# Mutating an antibody Fv against a CopY family regulator

The target was a CopY family transcriptional regulator from Eubacteriales.

Target sequence: MGNNDNIKRLPDAELEIMKELWAAGEPLTRPQLEQRLARKSWTSTTLLALLARLESKGFVSRQKQGKGYLYAAAVTRQEYLPVESRSALGRMFGGSARNLVAALAETHALSDTDIDELAAYLEQLRRKG

Starting Fv, with the heavy chain (HC) and light chain (LC) each numbered sequentially: VH: QVQLQQSGAELVKPGASVKLSCKASGYTFTIFSMYWVKQRPGQGLEWIGEISPGNGETNFNEKFKSKATLTVDKSSSTAYMQLSSLTSEDSAVYYCTRGLLMDYWGQGTLVTVSA VL: DIQMTQSPASLSVSVGETVTITCRASENIDNALAWYQQKQGKSPQLLVYAADYLEDGVPSRFSGSGSGTQYSLKINSLQSEDFGSYYCQHYDEGTLTFGGGTKLEIK

Structure prediction before any mutation:
Amino acid sequence: MGNNDNIKRLPDAELEIMKELWAAGEPLTRPQLEQRLARKSWTSTTLLALLARLESKGFVSRQKQGKGYLYAAAVTRQEYLPVESRSALGRMFGGSARNLVAALAETHALSDTDIDELAAYLEQLRRKG
Amino acid sequence: QVQLQQSGAELVKPGASVKLSCKASGYTFTIFSMYWVKQRPGQGLEWIGEISPGNGETNFNEKFKSKATLTVDKSSSTAYMQLSSLTSEDSAVYYCTRGLLMDYWGQGTLVTVSA
Amino acid sequence: DIQMTQSPASLSVSVGETVTITCRASENIDNALAWYQQKQGKSPQLLVYAADYLEDGVPSRFSGSGSGTQYSLKINSLQSEDFGSYYCQHYDEGTLTFGGGTKLEIK
């Protein structure tokens, strides 16, 4: 699954698991995932069901390793991010990238460094185009 | 789409061995564990074991540990099960299926052990 | 190992009736249970997982329920395409066990 066009948005519970796998940057056991997701108060059975759904969708690999099993992201955060960005932009900002940036600026979520980087990237896109 | 294509029916003699194949397509073979399931005529389903195609590690139902050997060929996206020392009790349909939820199944391979 | 006891072994019913198939685990399995349907001459198909989650594409007349050691699959308003065999299955990271099956026959 290397092509972004086939990646669909995940339900929130499944996305929470993917965020932890991406943050870890290495395969995790189910108990390690449970510990990272302790705030959710999910039972082991609930976590296993969600992992099984993610496996079925091709987002998670499940591999036996010694006495246990290791879970790893099979879809990278970079491959998934456009799916989430498009959904947020469409649903909350009417497809307006300007409105998204304006909302971030109003909440002081954009540093001067962020602004400089965005400006440089936008100029790069214009030259390609 | 996702497809698990199993090898054809086998007619074999007691004491022989047989090697069954399960060719996967429509997904990344190494992401999903592959499971094998036995069904004797008129009987229920029995889990035999699983193999993790990424590293070849296996896990077996204890009942089948000395009967079955599981391997994979990653280059052809094919899983194999070898059954040894065949008896009439091994006459069954054998399925491959992927993932913990077993969401896709092969069509089954009939093995008949007959003198 | 966990034993799964499924009942009844067979059942004769008419189209339109409501059917309940039960599965008992030898110990608490904490809803780690799936149900499969197998039509004559075909491979099994997943219906329910985690005791009560319906797999995508499965008709809503199917439902799973239960907790602890007692679980059920219910089929409301049985249709002609629902005849076949049904299996419960306990699953875990390292162990899978099927129930003995229930054959659902037309009356």
């Amino acid at each position: 699954m290397g092509n972004n066009d086939n990646i669909k948005r995940l339900p929130d519970a499944e996305l929470e698991i993917m965020k932890e796998l991406w943050a870890a940057g290495e395969p995790l056991t189910r108990p390690q995932l449970e510990q990272r997701l302790a705030r959710k108060s999910w039972t082991s059975t609930t976590l296993l069901a969600l992992l099984a759904r993610l496996e079925s969708k091709g987002f998670v690999s499940r591999q036996k390793q010694g006495k246990g099993y290791l879970y790893a992201a099979a879809v990278t955060r970079q491959e998934y991010l456009p799916v989430e960005s498009r959904s947020a932009l469409g649903r909350m900002f009417g497809g307006s990238a300007r409105n998204l940036v304006a909302a971030l600026a109003e909440t002081h979520a954009l540093s001067d460094t962020d602004i400089d980087e965005l400006a440089a990237y936008l100029e790069q896109l214009r030259r390609k185009g | 789409q996702v497809q698990l294509q199993q090898s054809g029916a086998e007619l074999v003699k007691p004491g022989a061995s047989v090697k069954l194949s399960c060719k996967a397509s429509g997904y990344t073979f190494t992401i999903f564990s592959m499971y094998w399931v036995k069904q004797r005529p008129g009987q229920g389903l029995e889990w035999i074991g699983e193999i993790s195609p990424g590293n070849g590690e296996t896990n077996f139902n204890e009942k089948f540990k000395s009967k079955a050997t599981l391997t994979v060929d990653k280059s052809s996206s094919t899983a194999y099960m070898q059954l040894s020392s065949l008896t009439s009790e091994d006459s069954a349909v054998y399925y491959c299926t992927r993932g913990l939820l077993m969401d896709y199944w092969g069509q089954g391979t009939l093995v008949t052990v007959s003198a | 190992d966990i034993q799964m006891t499924q009942s009844p072994a067979s059942l004769s019913v008419s189209v339109g009736e409501t059917v309940t198939i039960t599965c008992r685990a030898s110990e608490n399995i904490d809803n780690a249970l799936a149900w499969y349907q197998q039509k004559q001459g075909k491979s099994p198909q997943l219906l329910v997982y985690a005791a009560d989650y319906l797999e995508d594409g499965v008709p809503s007349r199917f439902s799973g329920s239960g907790s602890g050691t007692q679980y059920s699959l219910k089929i409301n308003s049985l249709q002609s395409e629902d005849f076949g065999s049904y299996y419960c299955q306990h699953y875990d990271e390292g162990t899978l066990t099927f129930g003995g099956g229930t054959k659902l026959e037309i009356k």

Every structure and every effect on binding described here was predicted by computation, and none was measured.

1. HC L100R scored far below the starting design. In CDR-H3, L100 had rested against target L48 and R62, with its backbone hydrogen-bonded to target E55. With arginine there, the calculation found no reliable binding arrangement. A likely reason was that the mutation removed a greasy contact and brought a positive charge close to the target's own R62.

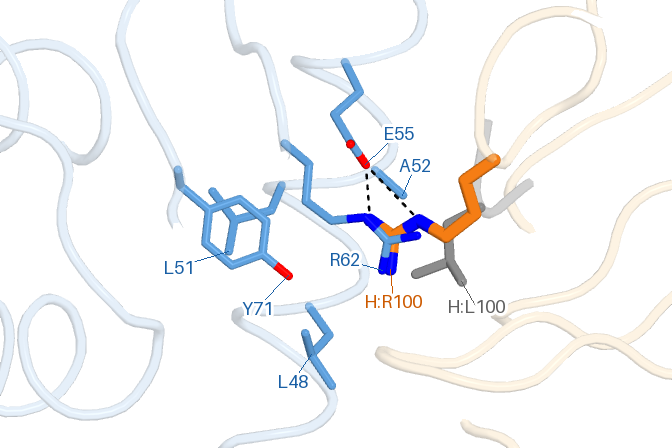
HC L100R is shown near target L48, E55 and R62, with the old side chain in gray, the new one in orange and target residues in blue. Dashes in these pictures mark polar contacts in a single prediction; the description keeps to bonds found in a majority of the models.

2. LC A32L was predicted to be harmless, scoring about level with the starting design. The CDR-L1 alanine had only grazed target T45, whereas leucine reached far enough to lie against both T45 and L48. There was apparently room for a larger nonpolar group beside this helix, but filling it brought no clear gain, and the mutation was not kept.

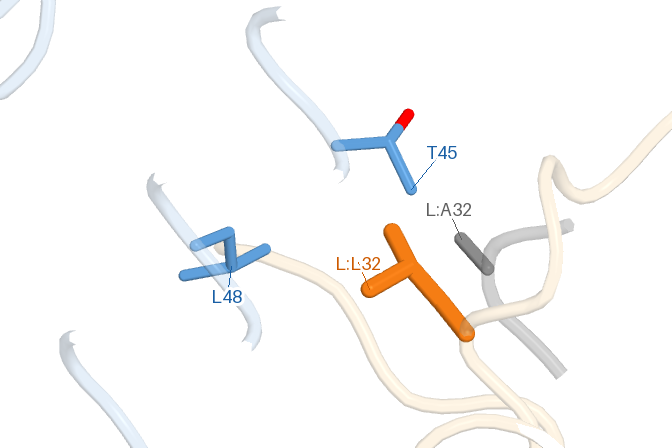
LC A32L is shown with target T45 and L48.

3. HC I31T + LC E93D + LC T95P was strongly disfavored by the calculation, which could not place the variant on the target with confidence. HC I31 had packed against target S61 and A74. LC E93, in CDR-L3, had formed a salt bridge to target R30 and a hydrogen bond to Y71, while leaning on Y69. LC T95 had no consistent contact. Aspartate might have been too short to reach those partners, threonine offered less nonpolar surface, and proline could have reshaped the loop, but their effects could not be separated.

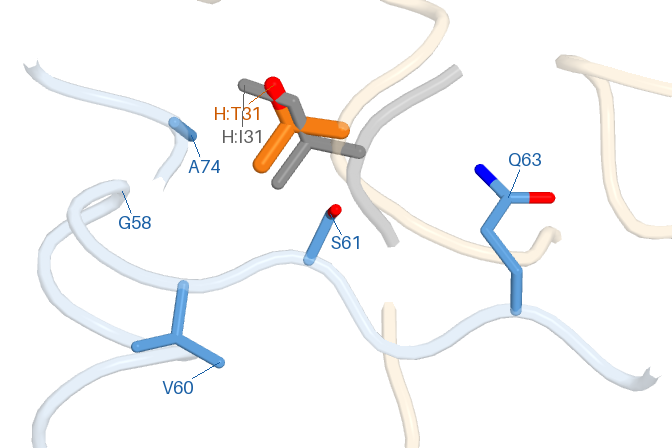
HC I31T is shown with nearby target residues, including S61, Q63 and A74.

4. With HC F32E, predicted affinity was far lower. The CDR-H1 phenylalanine had lain against target E55 and S56, at the end of a helix, and no trustworthy complex emerged without it. Glutamate gave up the ring's broad packing surface and probably placed one negative charge beside another at target E55.

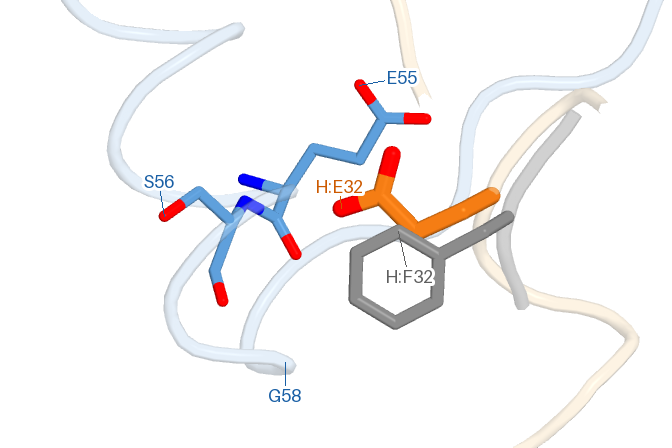
HC F32E is laid onto the earlier design's pose, beside target E55, S56 and G58.

5. HC L100F + LC I29K scored below the starting design. Phenylalanine preserved the leucine's contacts with target L48, E55 and R62 and added one with A52. In CDR-L1, I29 had brushed target T45, while lysine made no lasting contact. These changes did not readily explain the decline. The ring may have fitted awkwardly, or lysine may have unsettled its loop by replacing a residue that usually points inward.

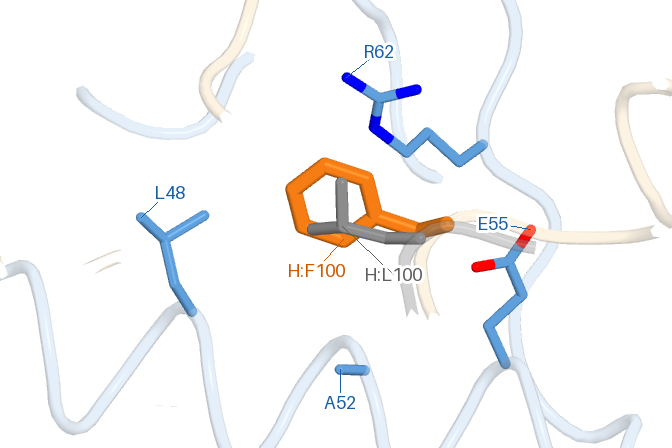
HC L100F is shown among target L48, A52, E55 and R62.

6. HC D103G was predicted to be helpful and became the working design. The CDR-H3 aspartate had hydrogen-bonded to target S56, which glycine hardly reached. Elsewhere, HC S33 gained hydrogen bonds to target E55 and R62, and HC N55 settled against Q63. In exchange, HC T30 lost its bond to target Q63, HC I31 left A74, and HC F32 left S56. Removing an acid near target E55, or loosening the loop, may have let the heavy chain sit more comfortably.

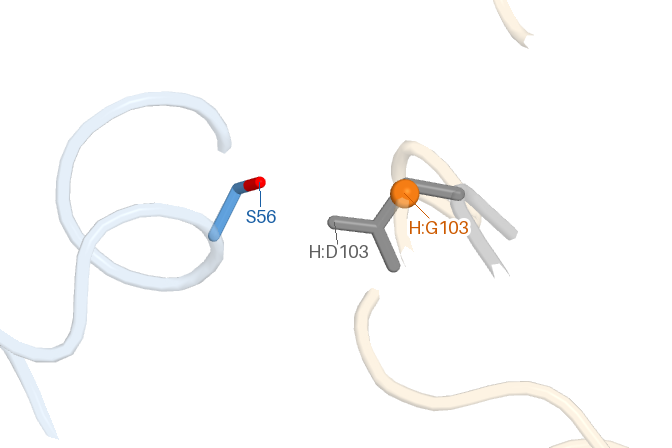
HC D103G is shown with target S56.

7. Predicted affinity was lower for HC Y104T than for the working design. The tyrosine, at the end of CDR-H3, had reached the backbone of target S56 with a hydrogen bond, and the shorter threonine had no regular contact. HC S33 also lost its bond to target E55, while HC N55 and E57 stopped packing against Q63 and K64, respectively. The spread of these losses suggested that the tyrosine helped position the heavy chain as a whole.

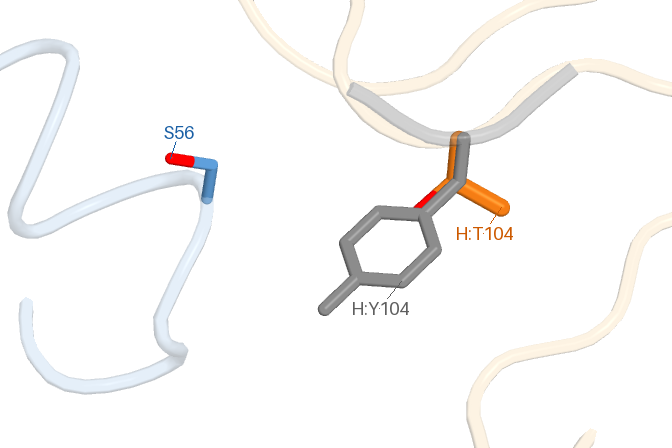
HC Y104T is shown with target S56.

8. HC S52L was predicted to be very harmful. This CDR-H2 serine had nestled against target Q63 and hydrogen-bonded to the backbone of K64, along a strand. The leucine variant gave no dependable bound structure. Leucine could not supply that bond and was probably too bulky for so close an approach to the backbone.

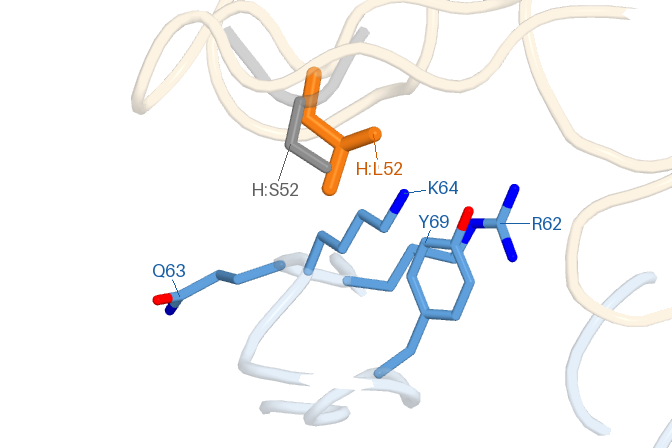
HC S52L is shown beside target R62, Q63, K64 and Y69.

9. HC S52G + LC D56F scored far below the working design, and the model could not settle on a convincing complex. Glycine removed the hydroxyl that had bonded to the target K64 backbone, while phenylalanine removed a CDR-L2 salt bridge to target R53. Either loss could have been responsible. Glycine could hardly have crowded the strand, so any harm at HC 52 more likely came from the missing bond or added flexibility.

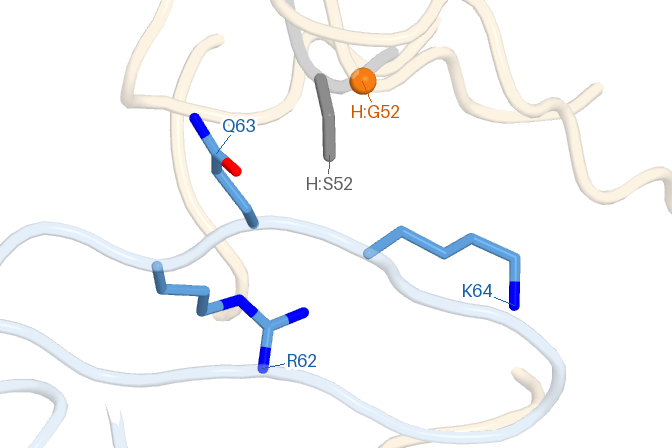
HC S52G is shown beside target R62, Q63 and K64.

10. The calculation neither favored nor disfavored HC T58E, and it was not carried forward. Threonine and glutamate alike made only glancing contact with target K64. An acid near a lysine might have promised a salt bridge, but none appeared, probably because this CDR-H2 side chain was not aimed at the target.

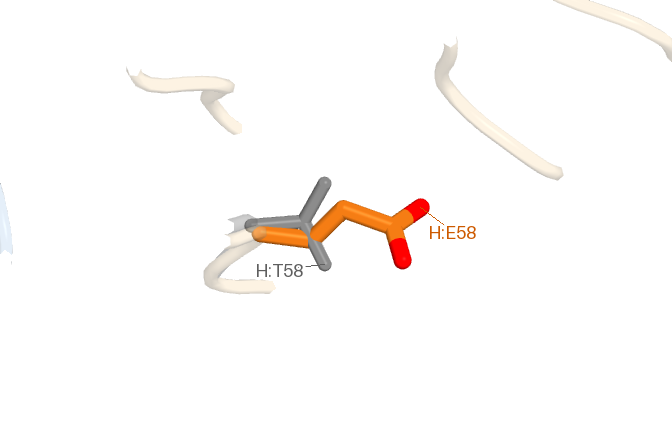
HC T58E is shown with no target residue close enough to be drawn.

11. HC S33T left predicted affinity about unchanged. The CDR-H1 serine had hydrogen-bonded to target E55 and to both the backbone and side chain of R62. Threonine retained only the bond to the R62 backbone, which suggested that the others were dispensable or that its extra methyl group made up for them. The working design kept serine.

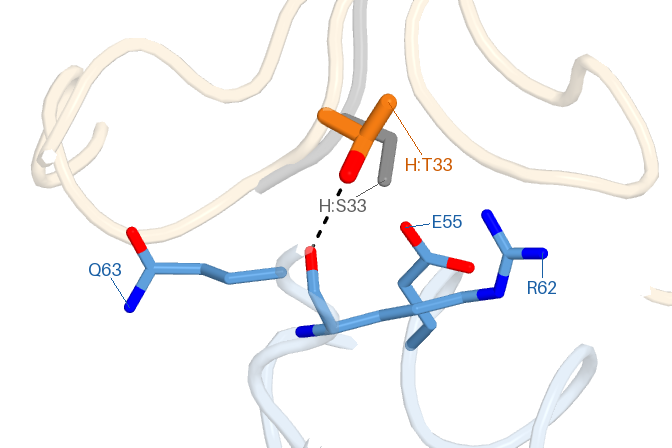
HC S33T is shown with target E55, R62 and Q63.

12. HC I31W + LC A32L scored above the working design and replaced it. Tryptophan preserved the packing on target S61 and the backbone-to-backbone bond with R62, and it restored contact with A74. Leucine extended the LC 32 contact from target T45 to L48 and A49. Meanwhile, LC D30 traded a hydrogen bond to T45 for packing, LC Y91 left L48, and HC Y104 lost its bond to S56. Since LC A32L alone had been neutral, tryptophan was the likelier source of the gain, although that earlier variant had a different background and the two could have cooperated.

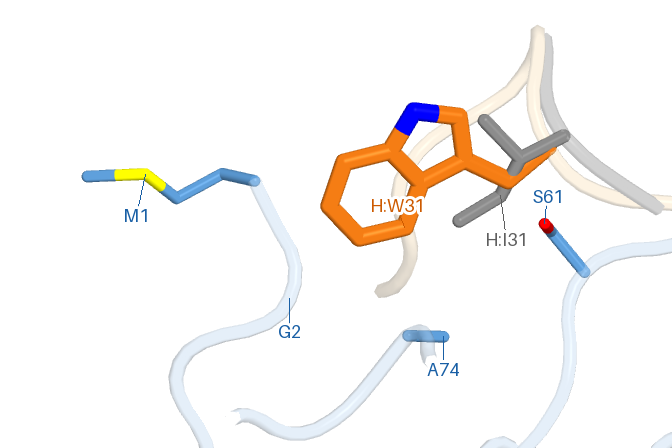
HC I31W is shown with target M1, G2, S61 and A74.

13. HC S33N + LC Y53K + LC G94D was favored by the calculation and became the new working design. Asparagine gave up the serine's hydrogen bonds to target E55 and R62, making only light contacts there and with Q63, K64 and Y69. Neither residue at LC 53 consistently touched the target. Aspartate at LC 94 packed against target Y69, which glycine had merely skimmed, and HC N59 regained a hydrogen bond to the same tyrosine. A firmer hold on Y69 was a plausible explanation, but no single mutation could be credited.

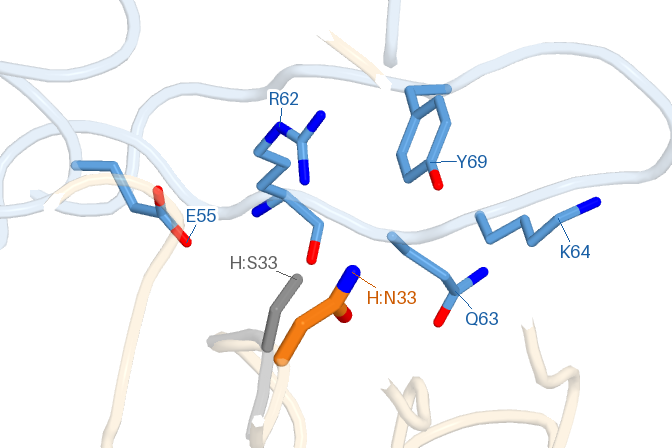
HC S33N is shown among target E55, R62, Q63, K64 and Y69.

14. LC Y91G was predicted to be harmful. By then the CDR-L3 tyrosine only grazed target A49 and A52, and glycine similarly grazed L48. The larger changes lay nearby: LC L32 gained packing on target L48, but LC E93 lost a backbone bond to R62, and both LC D94 and HC N59 lost their hold on Y69. The tyrosine seemed to matter as a support for its loop, a job that flexible glycine would do poorly.

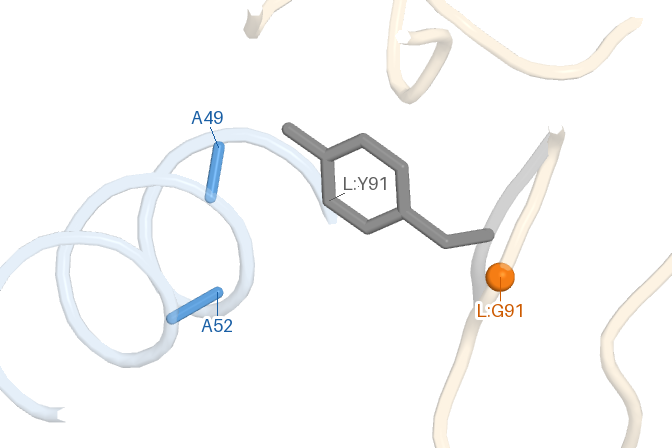
LC Y91G is shown with target A49 and A52.

15. HC Y35F scored about the same as the working design and was not retained. Removing the hydroxyl from this CDR-H1 tyrosine erased a hydrogen bond to target R62 and left the ring only just in contact. The bond appeared to add little, perhaps because HC E50 already paired with that arginine.

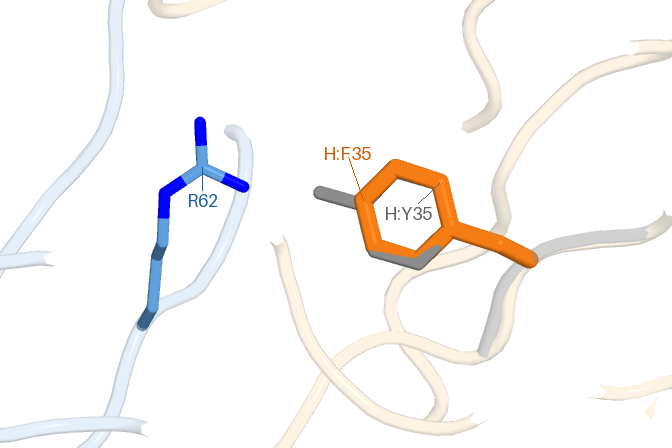
HC Y35F is shown with target R62.

16. For HC E57L + LC L32H, predicted affinity was much lower. The CDR-H2 glutamate had lain along target K64 and Q65 and hydrogen-bonded to the G66 backbone, whereas leucine kept only the K64 contact. Histidine at LC 32 added a hydrogen bond to target T45 and swapped packing on A49 for L48. Elsewhere, HC Y104 and LC D30 regained bonds to target S56 and T45, and LC E93 shifted its packing from L48 to Y71. The new bonds did not compensate. A weaker grip on the strand was a reasonable suspect, though burying a polar histidine could also have been costly.

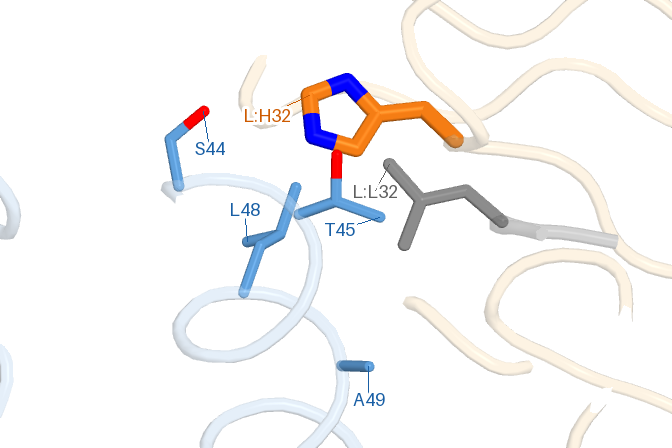
LC L32H is shown with target S44, T45, L48 and A49.

17. HC S52H + HC Y104S + LC Y49I was heavily disfavored by the calculation, with no credible binding pose. Histidine put bulk where serine had bonded to the target K64 backbone. HC Y104 had been only lightly touching target S56, but shortening it had hurt before. Isoleucine removed a light-chain framework tyrosine that both packed against and hydrogen-bonded to target R53. Any of the three could have contributed.

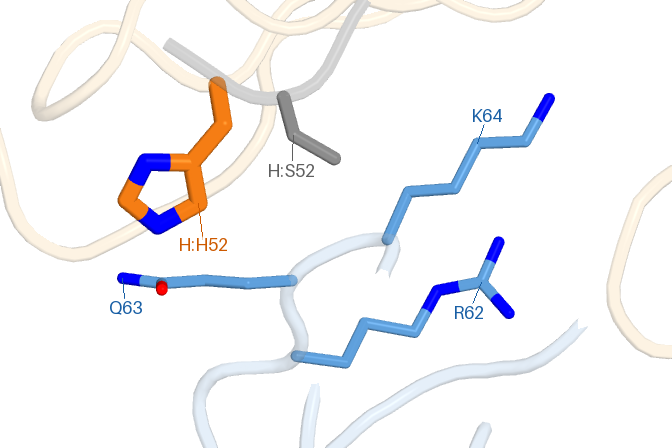
HC S52H is shown beside target R62, Q63 and K64.

The best design was variant 13, which carried HC I31W + HC S33N + HC D103G + LC A32L + LC Y53K + LC G94D. It scored far above the starting design, and its interface was predicted with confidence.

Final sequence: VH: QVQLQQSGAELVKPGASVKLSCKASGYTFTWFNMYWVKQRPGQGLEWIGEISPGNGETNFNEKFKSKATLTVDKSSSTAYMQLSSLTSEDSAVYYCTRGLLMGYWGQGTLVTVSA VL: DIQMTQSPASLSVSVGETVTITCRASENIDNLLAWYQQKQGKSPQLLVYAADKLEDGVPSRFSGSGSGTQYSLKINSLQSEDFGSYYCQHYDEDTLTFGGGTKLEIK

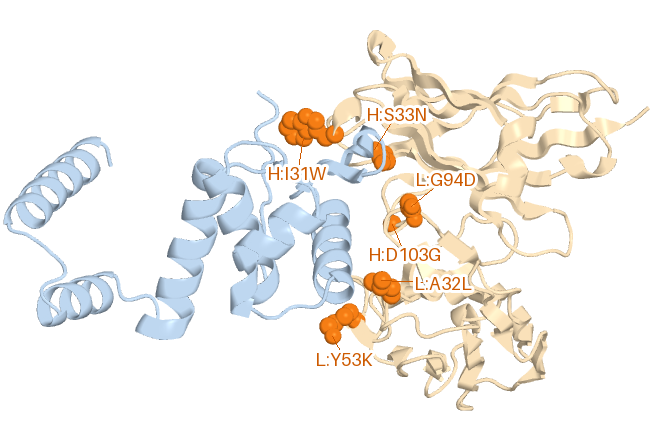
The whole final complex is shown with the target in pale blue, the binder in pale orange and the side chains that differ from the start as orange spheres.

Overall, the predictions favored a binder that gripped the target's R62 to G66 strand with polar groups. Serine at HC 52 was central, and every variant replacing it scored far lower, although only leucine was tried alone. HC N55 and E57 also bonded to that backbone, while tryptophan at HC 31 covered target S61 and A74. Acids met the target's arginines: HC E50 at R62, LC E93 at R30, and LC E55 and D56 at R53, assisted by LC Y49. Target Y69 was held by HC E50, HC N59, LC E93 and LC D94. Much of this was seen in the models without being tested one position at a time.

Along the helix from target T45 to S56, the favored design presented nonpolar side chains: leucines at HC 100, HC 101 and LC 32, and phenylalanine at HC 32. Glycine was preferred to aspartate at HC 103, and the Y35 hydroxyl on the heavy chain was optional. The predictions argued against arginine at HC 100, glutamate at HC 32, bulk at HC 52, and shrinking the tyrosines at HC 104 and LC 91, which seemed to support the interface even where they made little direct contact.